The binder covers a surface of Endonuclease III made largely of loops, where exposed histidine and tryptophan rings lie among glycine-rich turns, helical arginines and several acidic side chains.

The target sequence is: MTEPSSTQEGPPSNGTYTLLVAVTERFEAEVGALGRKRFDAPVYCYTGSAFGTGGFGRIDRHRRLAAGESDARHWHVDYLLGHQATTLAGVVKTHGEDVECVVARRLGDGPISGFGASDCDCPSHLVSREGFDAAIAEVQTVHADIVDAAAVTVEQFE

The 83-residue helical minibinder starts as: NNLSPGEQETERERESRERRARKVRKHIREIAKEAVEKGDVEYFKEYLREIVEDEYELDERTLRLMAKLLEEVKREVARQRQQ

The predicted pose of the binder on its target:
Amino acid sequence: MTEPSSTQEGPPSNGTYTLLVAVTERFEAEVGALGRKRFDAPVYCYTGSAFGTGGFGRIDRHRRLAAGESDARHWHVDYLLGHQATTLAGVVKTHGEDVECVVARRLGDGPISGFGASDCDCPSHLVSREGFDAAIAEVQTVHADIVDAAAVTVEQFE
Amino acid sequence: NNLSPGEQETERERESRERRARKVRKHIREIAKEAVEKGDVEYFKEYLREIVEDEYELDERTLRLMAKLLEEVKREVARQRQQ
């Protein structure tokens, strides 16, 4: 069991999240309508929100896709997560708050224009970083600076 | 604000919601086209289930589009099977 259920009297089961994706070797991939894109960095951070009826269950979908348990390629991030050179290595969650755009702005510009574009003015939902340990610490700090740190959880997979 | 459930929405929040809804509808059309190209109705049905699970505010216009495009995908795939 990798995540507590909503029946556990804890933080909300919805919110904002940032995925940390480790890349073992550089690759190129067709990313839906964006066309062919190059992924040259060892770490990517993807920020999204999970306020649908399934809440953070959206992260479980990301994990299934990353594990090769789904061949769906409906969203830009699916092409990243489903690539054999990538591993979904962790997630930072802000429970109960929709701060997706604020987090994305704090993390800055990304290498791929329009990737996961939302209806906000943030530059991108995907940014690149040079090392996993520094990236996950930075992402955690960004989330914790926006909200009460008690609402932030960090999970490293594997 | 002193309002209960159904609280007042600001103009900026409405504009943001409408912009997101338009992007969602654009994406639905793109995936419908892919489903027809694949000849695969279940591909589109799986996507529509994901939209319901992942988007917390589907307006009436978007719901109507989903229903309309599902029927169009079914018809187009059926037509392909007759070739």
């Amino acid at each position: 069991m990798t995540e507590p259920s909503s029946t556990q009297e804890g933080p909300p089961s919805n919110g904002t999240y940032t995925l940390l994706v480790a890349v073992t070797e550089r690759f190129e991939a067709e990313v839906g309508a964006l066309g062919r894109k190059r992924f040259d960095a060892p770490v990517y951070c993807y920020t999204g929100s999970a306020f649908g009826t399934g809440g953070f269950g959206r992260i479980d979908r990301h994990r299934r896709l990353a594990a090769g348990e789904s061949d769906a390629r409906h969203w830009h991030v699916d092409y990243l997560l489903g690539h054999q050179a990538t591993t979904l290595a962790g997630v930072v969650k802000t429970h109960g708050e929709d701060v997706e755009c604020v987090v994305a702005r704090r993390l800055g510009d990304g290498p791929i224009s329009g990737f996961g574009a939302s209806d906000c003015d943030c530059p991108s939902h995907l940014v690149s970083r040079e090392g996993f340990d520094a990236a996950i610490a930075e992402v955690q700090t960004v989330h914790a600076d926006i909200v009460d740190a008690a609402a932030v959880t960090v999970e490293q997979f594997e | 604000n002193n309002l209960s459930p159904g609280e007042q929405e600001t103009e900026r929040e409405r504009e943001s919601r409408e912009r997101r809804a338009r992007k969602v509808r654009k994406h639905i059309r793109e995936i419908a086209k892919e489903a027809v190209e694949k000849g695969d109705v279940e591909y589109f049905k799986e996507y529509l289930r994901e939209i319901v699970e992942d988007e917390y505010e589907l307006d009436e216009r978007t719901l109507r589009l989903m229903a309309k495009l599902l029927e169009e995908v079914k018809r187009e795939v059926a037509r392909q099977r007759q070739q």

Every structure and outcome here reflects how a computer model sees the interface, and none is a laboratory measurement. Each design makes one swap in the binder and is compared with the parent sequence, meaning the best so far.

In the binder's first helix, H27 hydrogen-bonds to the backbone of target H74 and rests against target W75. What does H27→I do?

The design is a poorer predicted binder, and the model cannot place it reliably. Isoleucine has no ring and no side-chain hydrogen bond to offer, which may explain the loss.

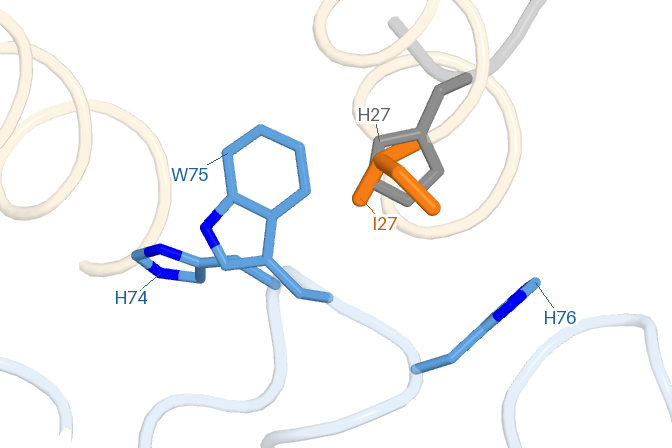
H27→I is shown near target H74, W75 and H76, with the old side chain gray, the new one orange and target residues blue. In every panel, a dashed line is a polar contact in that particular model; the discussion ignores those that don't recur across predictions.

In the second helix, binder E50 forms a salt bridge with target R61 and hydrogen-bonds to target H74 and W75. How does E50→D fare?

It ranks about the same, so the parent sequence stays. The shorter acid loses the bond to W75 but still reaches R61 and H74, which appears sufficient.

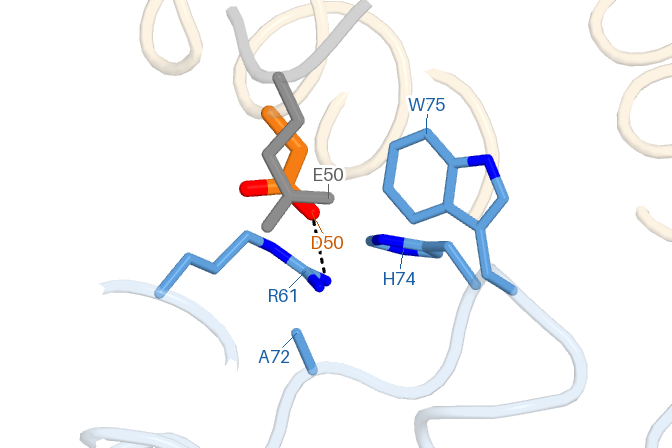
E50→D is shown with target R61, A72, H74 and W75.

Binder Y47, also in the second helix, lies against target H74 and W75. What follows from Y47→F?

The design is predicted to bind far more tightly and becomes the parent sequence. F47 touches the same rings, while binder R20 and K23 gain salt bridges to target D98 and E100, respectively. The swap removes only a hydroxyl, so this spot probably prefers a wholly nonpolar ring.

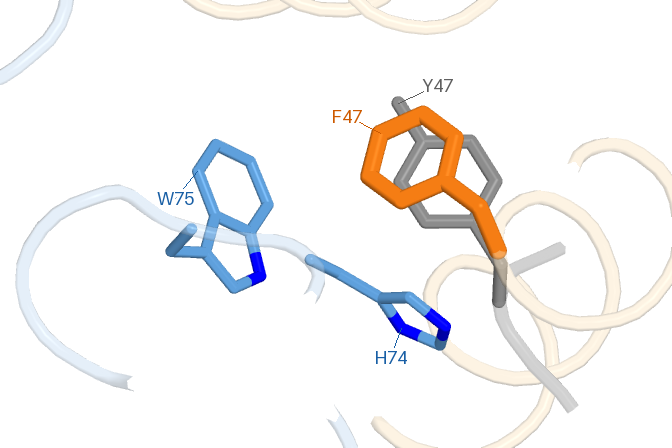
Y47→F is shown with target H74 and W75.

From the first helix, binder E30 touches target A33 and hydrogen-bonds to target H76. Where does E30→Q rank?

It ranks lower. Q30 keeps the A33 contact but loses the bond to H76, and binder E34 comes away from target G32 and A33. A charged carboxylate may be a better partner for that histidine than a neutral amide.

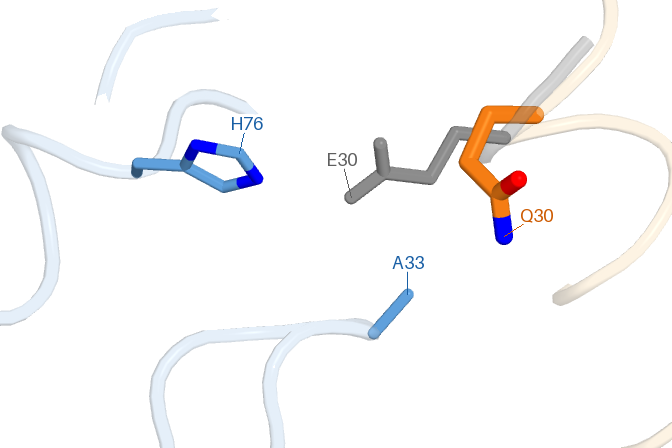
E30→Q is shown with target A33 and H76.

In the loop after the second helix, binder E55 hydrogen-bonds to target T53 and G54, including a backbone-to-backbone bond with T53. What happens with E55→H?

The design is predicted to bind far more weakly. The binder shifts, H55 bonds to target D119 instead, and binder R20 loses its salt bridge to target D98. The bulky ring may fit poorly against the turn at T53.

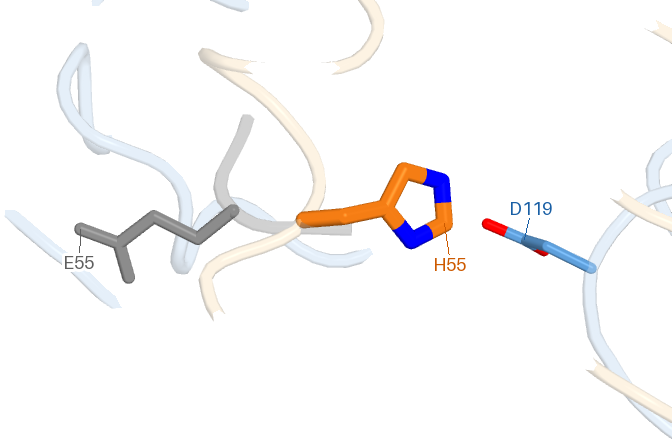
E55→H is shown with target D119, with the old binder laid onto the new pose.

Binder E50 now pairs with target R61 and both touches and hydrogen-bonds to target H74. What is the effect of E50→P?

This design is a much poorer predicted binder, with no dependable placement on the target. Proline removes the charge that aspartate preserves and lacks the backbone NH that a helix uses, so both contact and helix shape probably suffer.

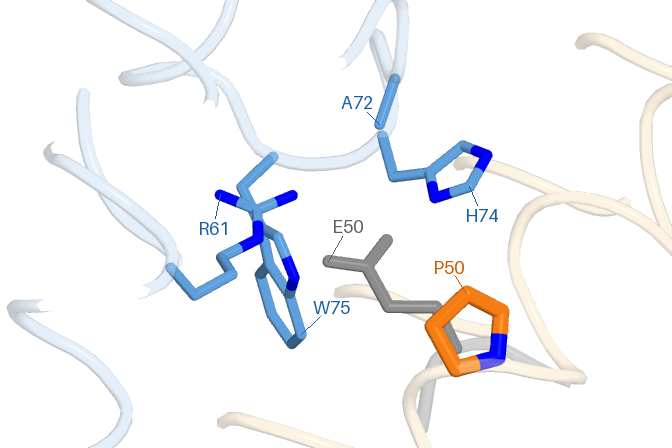
E50→P is laid onto the earlier design's pose, beside target R61, A72, H74 and W75.

At the end of the second helix, binder D54 forms a salt bridge with target R61. How does D54→M compare?

It outperforms the parent sequence in silico and is carried forward. M54 lies against R61, and binder E57 gains contact with target F51. Arginine has a hydrocarbon stem as well as a charged tip, so flexible nonpolar packing may serve better here, especially with binder E50 already supplying a countercharge.

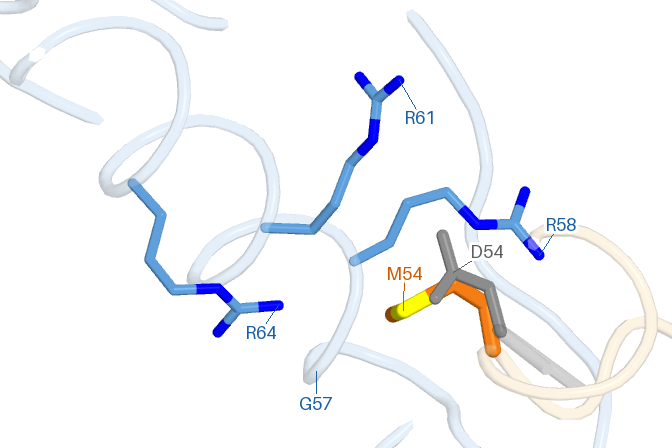
D54→M is shown with target G57, R58, R61 and R64.

The binder's loop residue Y56 hydrogen-bonds to target R58 and leans on both R58 and target W75. What does Y56→D bring?

The design is predicted to bind worse. D56 contacts target G52 and T53 instead, while binder E55 loses its hydrogen bonds to T53. A small acid seems unable to replace the ring's broad packing, and it may compete with its neighbor for T53.

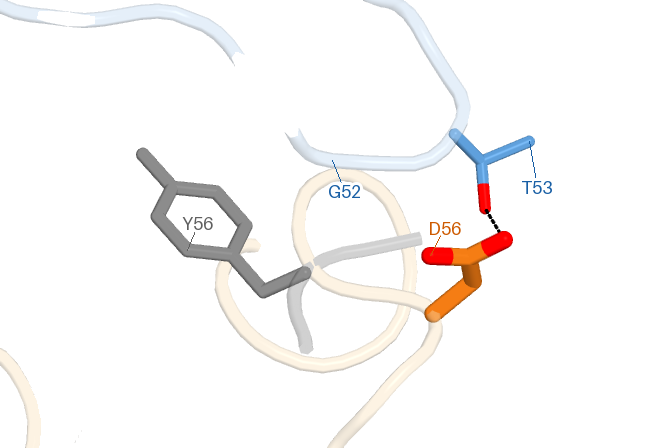
Y56→D is shown with target G52 and T53, with the old binder laid onto the new pose.

In the first helix, binder K26 touches target S118 and hydrogen-bonds to its backbone. How does K26→Q turn out?

It ranks far lower. Q26 makes no lasting contact, the binder shifts, and binder R19 and R22 lose salt bridges to target D98 and D119, respectively. Lysine's reach and positive charge probably help position the helix along this acidic stretch.

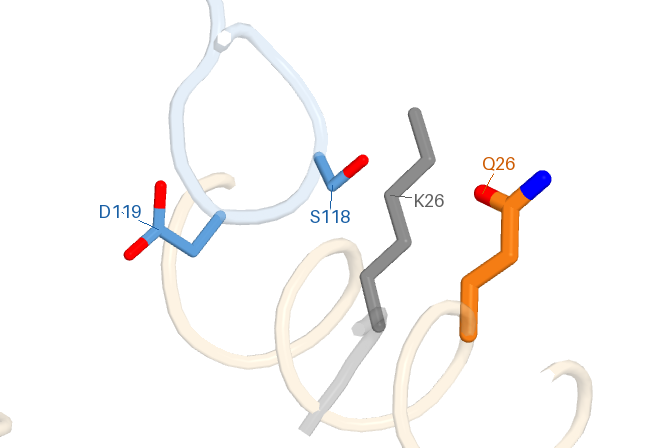
K26→Q is shown with target S118 and D119.

Binder H27 still bonds to the backbone of target H74 and touches target W75. What comes of H27→V?

The design underperforms in silico. V27 keeps the contact with W75 but cannot make the hydrogen bond. Together with the isoleucine result, this suggests that a branched nonpolar side chain cannot stand in for histidine's polar ring.

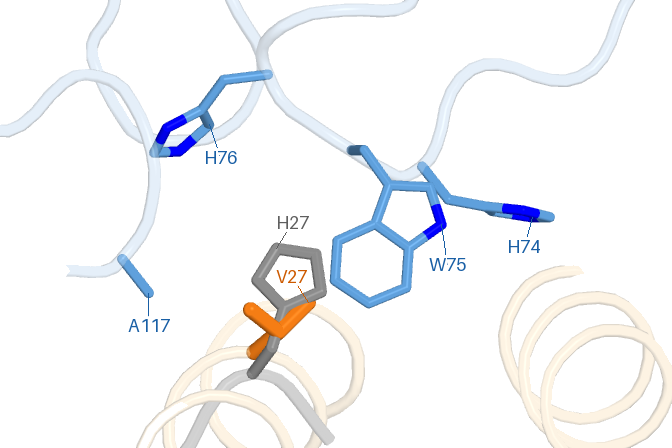
H27→V is shown with target H74, W75, H76 and A117.

Binder E55 sits against target T53 and G54 and hydrogen-bonds to both. What does E55→G do?

The design is a better predicted binder and becomes the parent sequence. G55 retains only the backbone-to-backbone bond with T53. Given the histidine result, close backbone approach seems to matter more than side-chain contacts, and glycine's small size and flexibility may ease it.

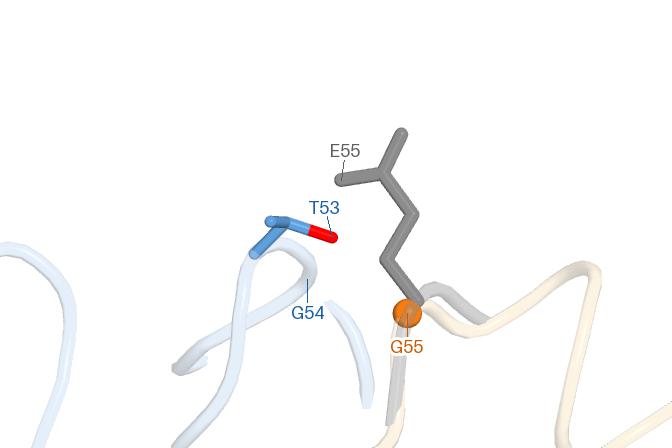
E55→G is shown with target T53 and G54.

Binder F47 nestles against target H74 and W75. How does F47→N fare?

It is predicted to bind far worse, and the model finds no convincing arrangement for the complex. A short polar amide probably cannot cover the target's rings as phenylalanine does.

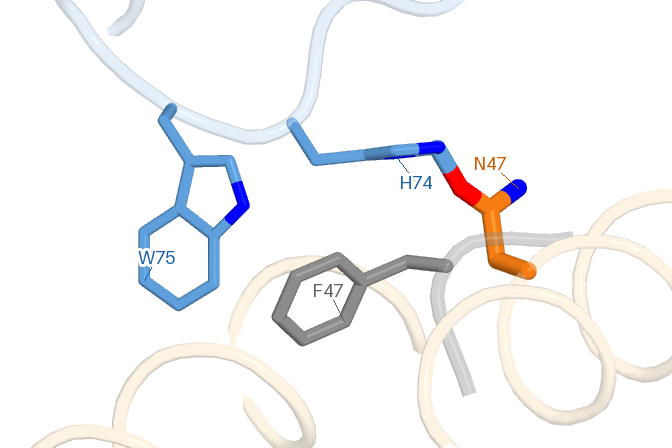
F47→N is shown with target H74 and W75.

Late in the first helix, binder E34 touches target G32 and A33 and hydrogen-bonds to the backbone of A33. Where does E34→V rank?

It ranks about level with the parent sequence and is not kept. V34 retains only the packing against A33, suggesting that the hydrogen bond adds little.

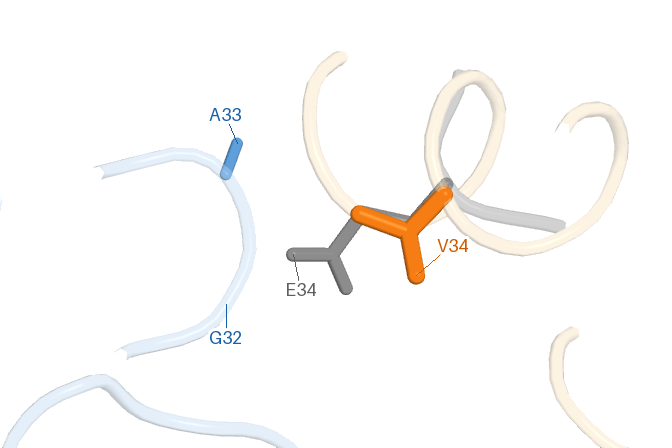
E34→V is shown with target G32 and A33.

Earlier in that helix, binder S16 rests against target D98. What follows from S16→H?

The design is predicted to bind much more weakly. H16 finds no stable partner, the binder moves, and binder R22 and K23 lose salt bridges to target D119 and E100, respectively. There may be room for only a small side chain here.

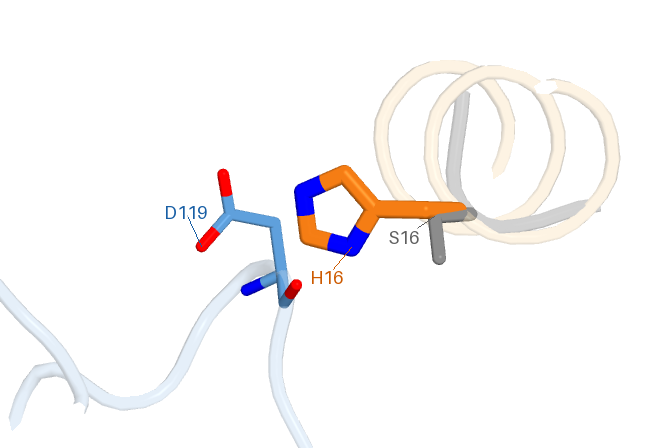
S16→H is shown with target D119, with the old binder laid onto the new pose.

In the second helix, binder Y43 hydrogen-bonds to the backbone of target R73 and touches target H74. What is the effect of Y43→V?

Predicted binding is essentially unchanged, and the parent sequence stays. V43 has no persistent contact with the target, while binder R19 gains a salt bridge to target E100. Either the tyrosine's contacts contribute little or the new pairing offsets their loss.

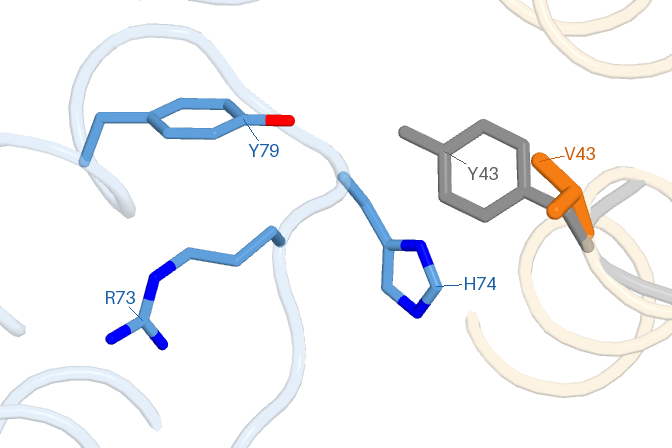
Y43→V is shown with target R73, H74 and Y79.

Binder F47 still lies on target H74 and W75. What happens with F47→E?

The design ranks far lower and cannot be placed with any certainty. Burying a charge against these rings is probably costly, in keeping with phenylalanine outranking the more polar tyrosine and asparagine.

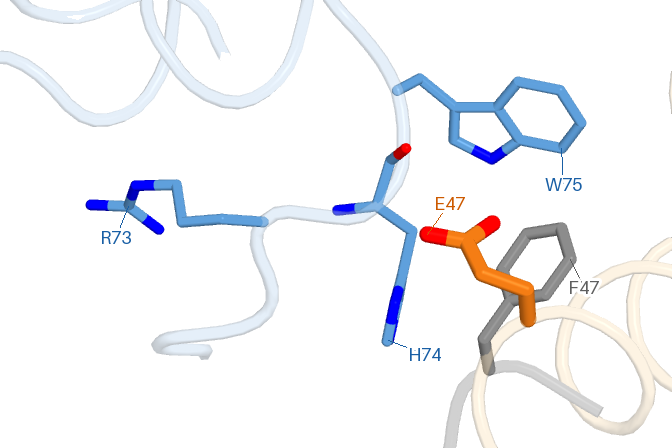
F47→E is shown with target R73, H74 and W75.

Binder T62, in the third helix, makes no consistent contact with the target. How does T62→I compare?

It performs about the same in silico and is not carried forward. I62 does not engage the target either, which likely explains the lack of change.

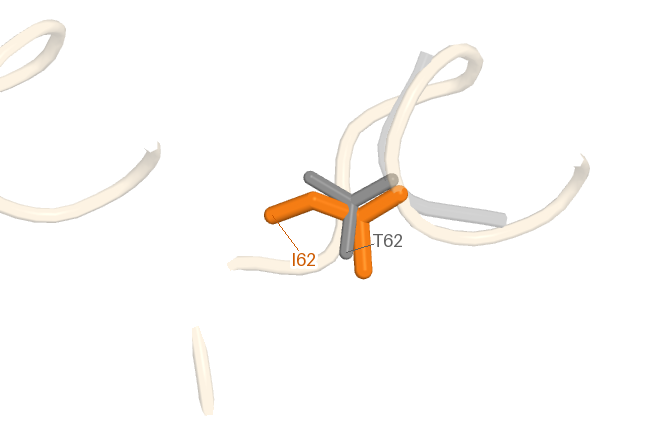
T62→I is shown with no target residue close enough to be drawn.

The best design overall carries Y47→F/D54→M/E55→G. It is a far better predicted binder than the start, and its interface is modelled with confidence.

Its sequence is: NNLSPGEQETERERESRERRARKVRKHIREIAKEAVEKGDVEYFKEFLREIVEMGYELDERTLRLMAKLLEEVKREVARQRQQ

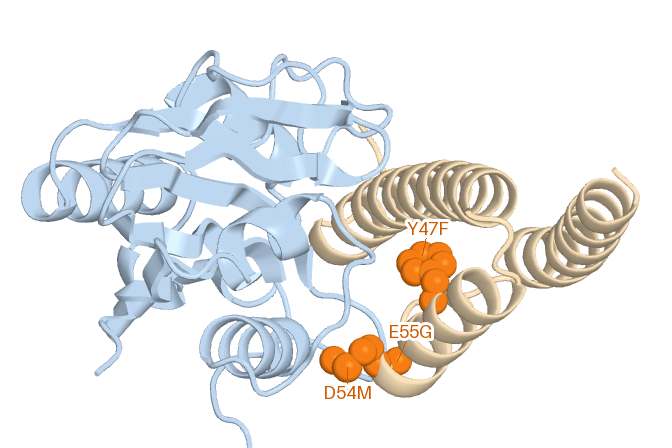
The whole final complex is shown with the target pale blue, the binder pale orange and the side chains that differ from the start as orange spheres.

The predictions favor a binder built around target H74 and W75, with a nonpolar aromatic ring at binder position 47 and a hydrogen-bonding histidine at 27. Around these, they favor either acid at 50 and methionine at 54 against target R61, glutamate at 30 for target H76, and tyrosine at 56 against target R58 and W75. Glycine at 55 suits the backbone pairing with target T53. Along the binder's first helix, a small residue at 16 and lysine at 26 appear to preserve a pose in which binder R20, R22 and K23 meet target D98, D119 and E100.

Binder positions 34, 43 and 62 tolerate the branched nonpolar residues tried. The predictions argue against polar or charged side chains at 47, proline at 50, aliphatic replacements at 27, a bulky histidine at 16 or 55, glutamine in place of the charge at 26 or 30, and a small acid in place of the ring at 56.